# Mutating a minibinder against a NirD/YgiW/YdeI family stress tolerance protein

Target, from Betaproteobacteria: MKASKTALLAFPVLVLSSINAAAQYTGPGAQAPIQSVAAALSAKDDSPVDISGHIVKQLTTEKYIFSDGKDQIRVEIDSDIFLGPAINEKTRVRIRGEVEKDFMESPEIDVKAVDVLN

Starting minibinder, 63 residues: GGELIEEDENYYIYRFTYELKNEAELKAKIEELKNDPKGQHLIYEVEQEGDKWILNAYKIKEQ

Backbone model:
């Protein structure tokens, strides 16, 4: 007799509603995230972003080029938040983070989360 | 000319590297690249190597 972990199967329900994993405040005063690379390139520093696309090329250990299919931007993804070893230039991803601007470098996104799509 | 660093079915990526002697030359080069009439969103980054500044600029061409 194999002990099946039936209790787990009885997890209720939980259907559910999606969970807003970013835990961002969405009430009054909240800023909706930018959803395109073009808008991110012209946004002010620290603007939140939530963009789907592809990580096209790695430039350094933590810097990459990201494309949403129309425009491209440099992104920084710390190795401790980049958890999917199967990601390549053909993997569709959703990145969330903030615009970072420095007068000596082109705008980039400081990525806080990467989700594989599809 | 630039160095081709990526070629696949969707993108060509060229890297242009400039060695500048001081911060004033670096700022001038950055302004030159930002004002390039070719109209693309240029990706660029800077690193310092000894007394020199290395500017890498990337041009992405979509196929």

The site centres on target strands that mix nonpolar Val56, Ile65 and Ile73 with polar Lys57, Gln72 and Arg74. Neighbouring target loops supply Leu59 and the stretch from Asp102 to Pro107. The binder's third strand hydrogen-bonds to the backbone of that stretch, while its helix rests against target Phe103 and Met104.

All structures and binding changes described here come from computation, and none has been measured. Each mutation is in the binder, and each mutant is compared with the baseline, the best design so far.

## 1. p.Glu45Met

Glu45, in the third strand, forms a salt bridge with target Arg74 and touches target Glu105. What happens when it becomes methionine?

Prediction: Computed binding goes up, and this mutant becomes the baseline. Met45 keeps both neighbours and also reaches target Leu59, Thr60 and Lys63. Broader packing, with no negative charge beside target Glu105, probably outweighs the lost salt bridge.

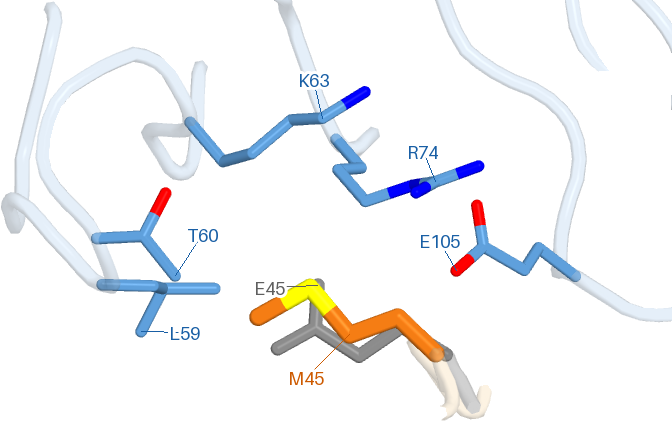
p.Glu45Met is shown with the old side chain gray, the new one orange, and target Leu59, Thr60, Lys63, Arg74 and Glu105 blue. Only one of the repeated predictions is pictured each time, with dashes for its possible hydrogen bonds; the text goes by what most predictions agree on, which may be fewer bonds.

## 2. p.Ile30Val + p.Ile60Tyr

Ile30 in the helix touches target Met104, and Ile60 in the fourth strand touches target Ile65 and Gln72. What comes of shrinking one and making the other aromatic?

Prediction: Computed binding goes up, and both mutations join the baseline. Val30 still meets target Met104, Tyr60 lies against target Val56 and Gln72, and binder Asp8 gains a salt bridge with target Lys90. The ring may cover this surface better, but neither mutation is tested alone.

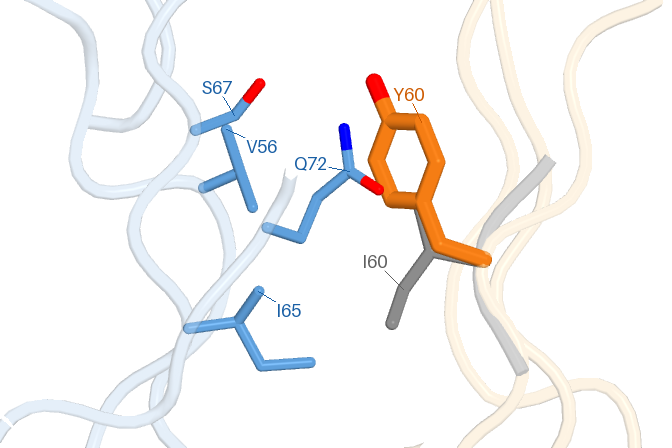
p.Ile60Tyr is shown with target Val56, Ile65, Ser67 and Gln72.

## 3. p.Tyr44Phe

Tyr44, in the third strand, lies against target Glu105 and Ser106 and pairs with the latter's backbone. Does its hydroxyl matter?

Prediction: Without it, computed binding goes down, so the baseline stays. Phe44 keeps the same packing and backbone hydrogen bonds, and the contacts leave the drop unexplained.

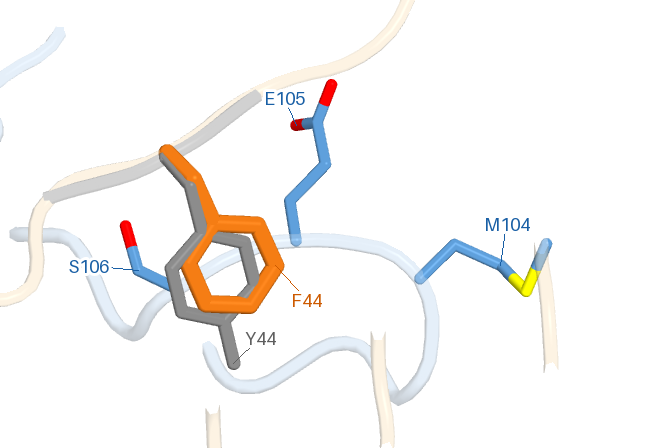
p.Tyr44Phe appears beside target Met104, Glu105 and Ser106.

## 4. p.Lys27Glu + p.Tyr44Phe

Lys27 in the helix touches target Met104. What if its charge is reversed while Tyr44, beside target Glu105 and Ser106, loses its hydroxyl?

Prediction: Computed binding goes down sharply, and the pair is dropped. Glu27 touches target Phe103 and Met104. Phe44 gains a backbone hydrogen bond to target Arg74 but stops packing against target Ser106. A negative charge may be unwelcome near the acidic target loop holding Asp102 and Glu105.

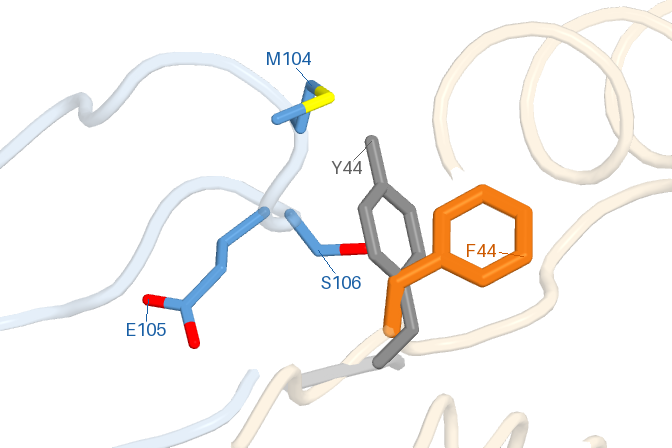
The p.Tyr44Phe mutation of this pair is shown with target Met104, Glu105 and Ser106.

## 5. p.Ile43Ala

Ile43, in the third strand, sits among target Ile65, Gln72, Ile73 and Arg74. How does a lone methyl group fare there?

Prediction: Computed binding goes down steeply, and Ile43 stays. The mutant cannot be placed reliably on the target, suggesting that the branched, nonpolar side chain anchors the interface.

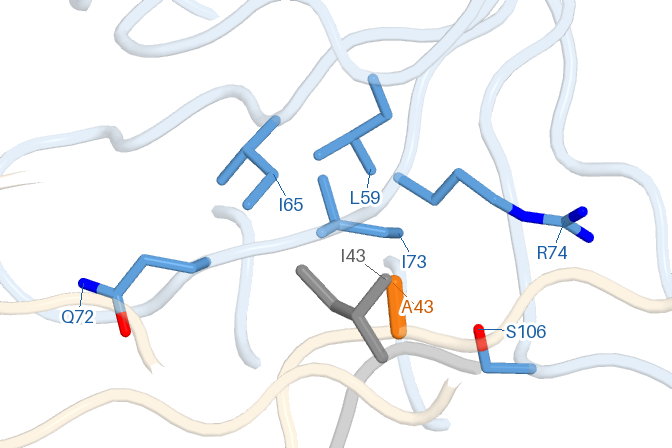
p.Ile43Ala is overlaid on the baseline pose, with target Ile65, Gln72, Ile73 and Arg74 among the residues drawn.

## 6. p.Asp8Thr + p.Tyr44Phe

Asp8, in the first strand, forms a salt bridge with target Lys90, and Tyr44 meets target Glu105 and Ser106. What do threonine and phenylalanine do in their places?

Prediction: Computed binding is essentially unchanged, and the baseline stands. Thr8 has no lasting target contact, Phe44 keeps tyrosine's contacts, and binder Lys34 gains a hydrogen bond to the backbone of target Asp102. Since p.Tyr44Phe alone is unfavourable, the salt bridge seems dispensable here.

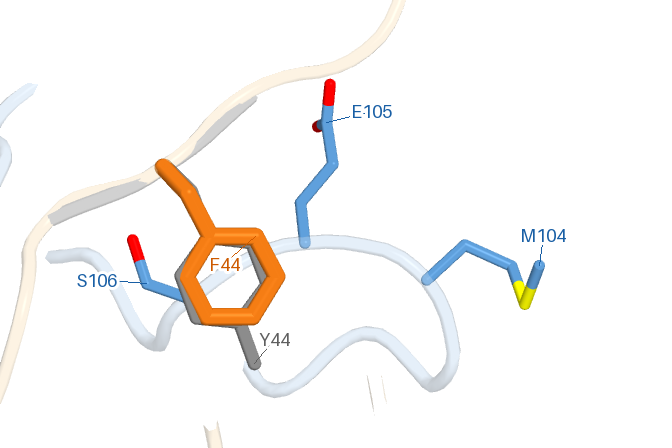
Target Met104, Glu105 and Ser106 are drawn around p.Tyr44Phe.

## 7. p.Tyr44Asn + p.Tyr60Phe

Tyr44 rests on target Glu105 and Ser106, and Tyr60 on target Val56 and Gln72. What if the first becomes a small amide and the second loses its hydroxyl?

Prediction: Computed binding goes down a long way, and neither mutation is kept. No dependable bound arrangement emerges. Losing the ring at position 44 is the larger chemical change and a plausible cause, though the two effects cannot be separated.

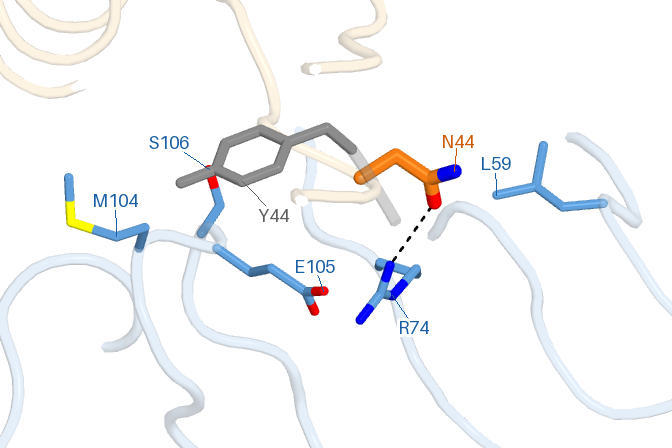
p.Tyr44Asn is shown with target Leu59, Arg74, Met104, Glu105 and Ser106.

## 8. p.Met45Phe + p.Tyr60Ile

Met45 touches target Leu59, Lys63, Arg74 and Glu105, while Tyr60 touches target Val56 and Gln72. What follows from a ring at 45 and the original isoleucine at 60?

Prediction: Computed binding goes down, leaving the baseline in place. Phe45 adds target Thr60, and Ile60 trades target Val56 for Ile65. The binder's first strand loses a backbone hydrogen bond to target Lys57 and the salt bridge to target Lys90, so either mutation may shift how the binder sits.

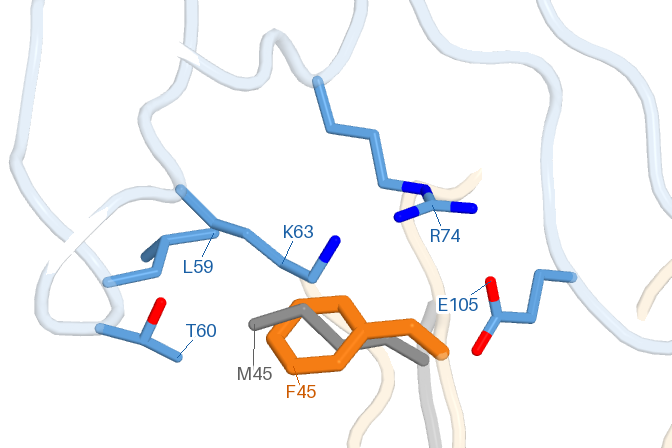
p.Met45Phe appears among target Leu59, Thr60, Lys63, Arg74 and Glu105.

## 9. p.Tyr44Met

Tyr44 lies along target Glu105 and Ser106. How does flexible methionine compare?

Prediction: Computed binding goes down sharply, and the mutant is set aside. Met44 makes backbone hydrogen bonds to target Arg74 and Ser106, but the packing disappears. A flat ring probably offers a surface that methionine cannot.

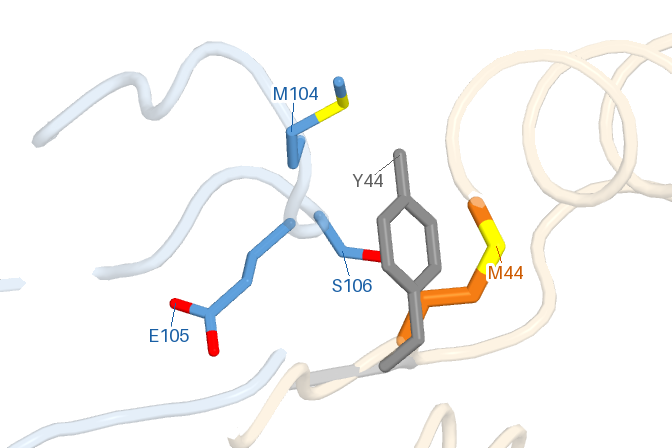
p.Tyr44Met is drawn with target Met104, Glu105 and Ser106.

## 10. p.Tyr44Phe + p.Ala57Leu

Tyr44 touches target Glu105 and Ser106, whereas Ala57, in the fourth strand, has no regular target contact. What if both become more hydrophobic?

Prediction: Computed binding goes up, and both mutations enter the baseline. Phe44 retains tyrosine's contacts and Leu57 gains none. Binder Val30 and Lys34 now reach target Phe103, and Lys34 hydrogen-bonds to the backbone of target Glu105. Comparison with mutant 3 credits Leu57, at least alongside Phe44. It may improve the binder's internal packing and so position the helix.

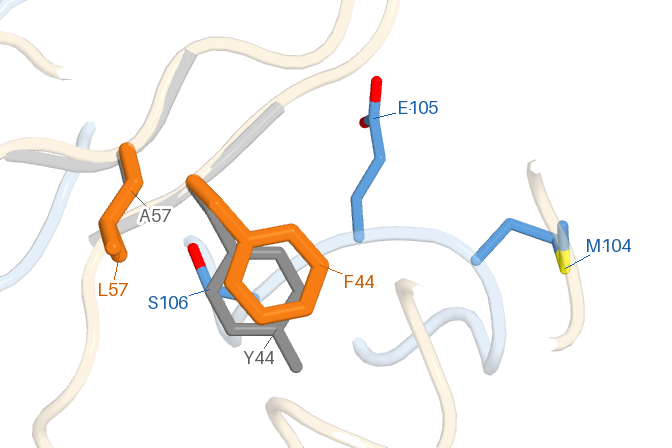
p.Tyr44Phe + p.Ala57Leu is shown with target Met104, Glu105 and Ser106.

## 11. p.Leu26Thr + p.Lys27Glu

Leu26 and Lys27, in the helix, both lean on target Met104. What is the effect of threonine and glutamate here?

Prediction: Computed binding goes down, so neither is adopted. Both still touch target Met104 and Glu27 adds target Phe103, but binder Val46 loses a backbone hydrogen bond to target Glu105. Less nonpolar cover for the methionine, or more negative charge near its loop, could be responsible.

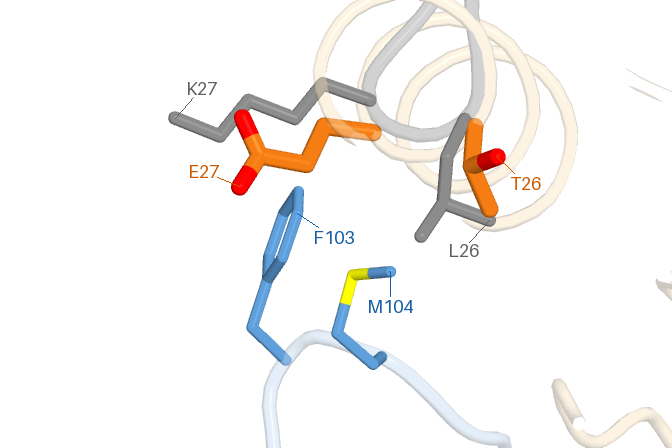
p.Leu26Thr + p.Lys27Glu appears beside target Phe103 and Met104.

## 12. p.Val30Ala

Val30 in the helix contacts both target Phe103 and Met104. What does trimming it do?

Prediction: Computed binding goes down, and valine remains. Ala30 reaches only target Met104. It seems too short to span both hydrophobic side chains, even though binder Lys27 picks up a contact with target Phe103.

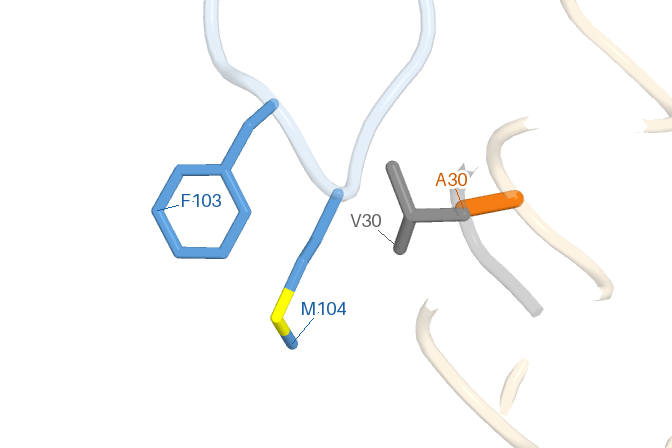
p.Val30Ala is shown with target Phe103 and Met104, the baseline overlaid on the mutant's pose.

## 13. p.Gln40Val + p.Tyr58Trp

Gln40, in a loop, touches target Leu41 and Pro107, and Tyr58, in the fourth strand, touches target Leu59. How do a shorter side chain and a larger ring fare together?

Prediction: Computed binding goes down steeply, and the baseline holds. Neither new residue keeps a stable target contact, and binder Ile5 loses its hold on target Lys57. Valine may lack reach or tryptophan may fit poorly, but their shares are unknown.

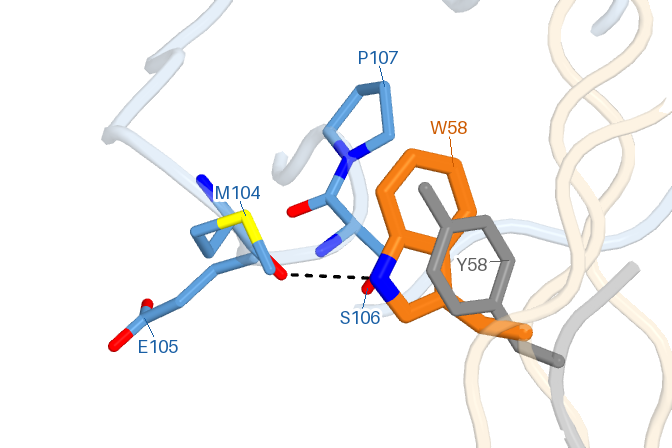
p.Tyr58Trp is shown with target Met104, Glu105, Ser106 and Pro107, the baseline overlaid on the mutant's pose.

## 14. p.Asn22Thr

Asn22 sits in the loop before the helix, with no consistent target contact. Does threonine make a difference?

Prediction: Computed binding goes down, and Asn22 is retained. Thr22 makes no consistent contact either, yet binder Val30 and Lys34 both lose touch with target Phe103. Asparagine often caps the start of a helix, so replacing it may nudge this one.

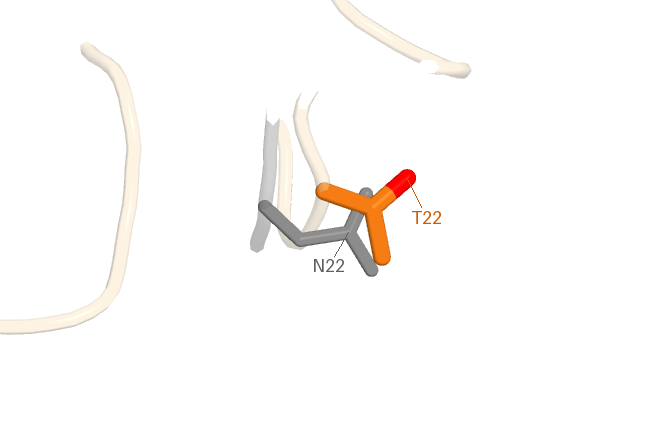
p.Asn22Thr is shown with no target residue near enough to draw.

## 15. p.Tyr60Ala

In the current baseline, Tyr60 lies against target Gln72. What happens without its ring?

Prediction: Computed binding goes down sharply, so tyrosine stays. Ala60 still touches target Gln72, but binder Tyr11 switches its hydrogen bond from the backbone of target Val56 to target Ser67, and binder Asp8 loses its salt bridge. The ring's bulk may brace this side of the interface.

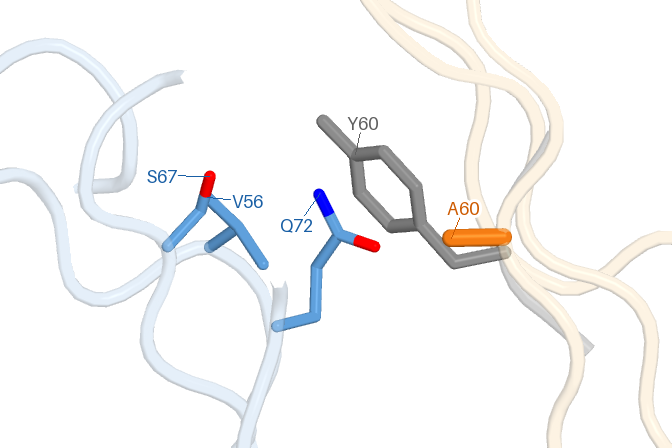
p.Tyr60Ala is drawn with target Val56, Ser67 and Gln72.

## 16. p.Gln40Trp + p.Phe44Ser

Gln40 meets target Leu41 and Pro107, and Phe44 meets target Glu105 and Ser106. What if position 40 gains an aromatic side chain while 44 gives one up?

Prediction: Computed binding goes down a long way, and the pair is discarded. The mutant's position on the target is uncertain. That fits the other losses of the ring at 44, although bulky Trp40 may contribute.

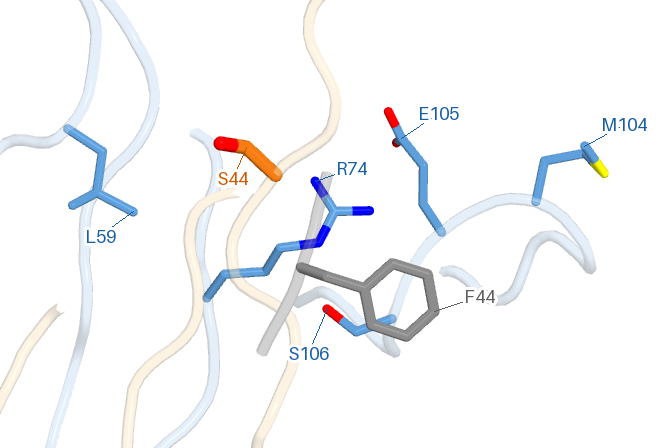
p.Phe44Ser is overlaid on the baseline pose, with target Leu59, Arg74, Met104, Glu105 and Ser106.

## Which design comes out best?

Mutant 10 does, with computed binding far above that of the start. It carries p.Ile30Val + p.Tyr44Phe + p.Glu45Met + p.Ala57Leu + p.Ile60Tyr.

Final sequence: GGELIEEDENYYIYRFTYELKNEAELKAKVEELKNDPKGQHLIFMVEQEGDKWILNLYKYKEQ

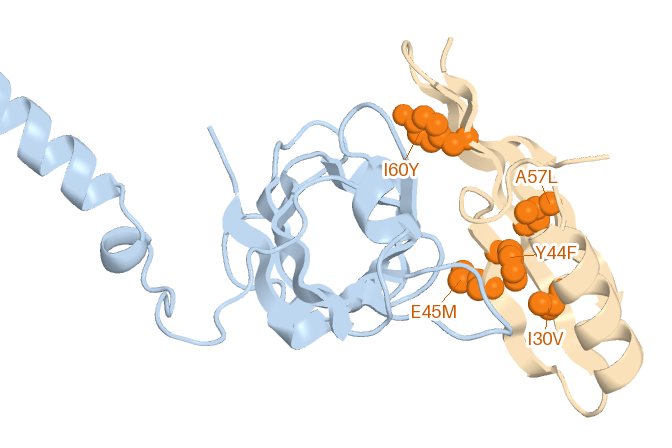
The final complex shows the target in pale blue, the binder in pale orange, and the side chains changed from the start as orange spheres.

## What does this target want from a binder?

The predictions favor an interface built on the binder's third strand: branched, nonpolar Ile43 against the target's strands, an aromatic ring at 44 with its backbone paired to target Ser106, and uncharged, flexible Met45 reaching target Leu59. Phenylalanine at 44 comes out ahead only together with Leu57, which seems to act from within the binder.

On either side, they favor a large side chain such as Tyr60 beside target Gln72, and nonpolar Leu26 and Val30 over the patch formed by target Phe103 and Met104. They also favor keeping binder Asn22, despite its lack of direct contact.

The predictions count against alanine at binder positions 30, 43 or 60, and against losing the ring at 44. Glutamate at 27 and replacements for Gln40 or Tyr58 also look unfavourable, though that evidence comes only from paired mutations.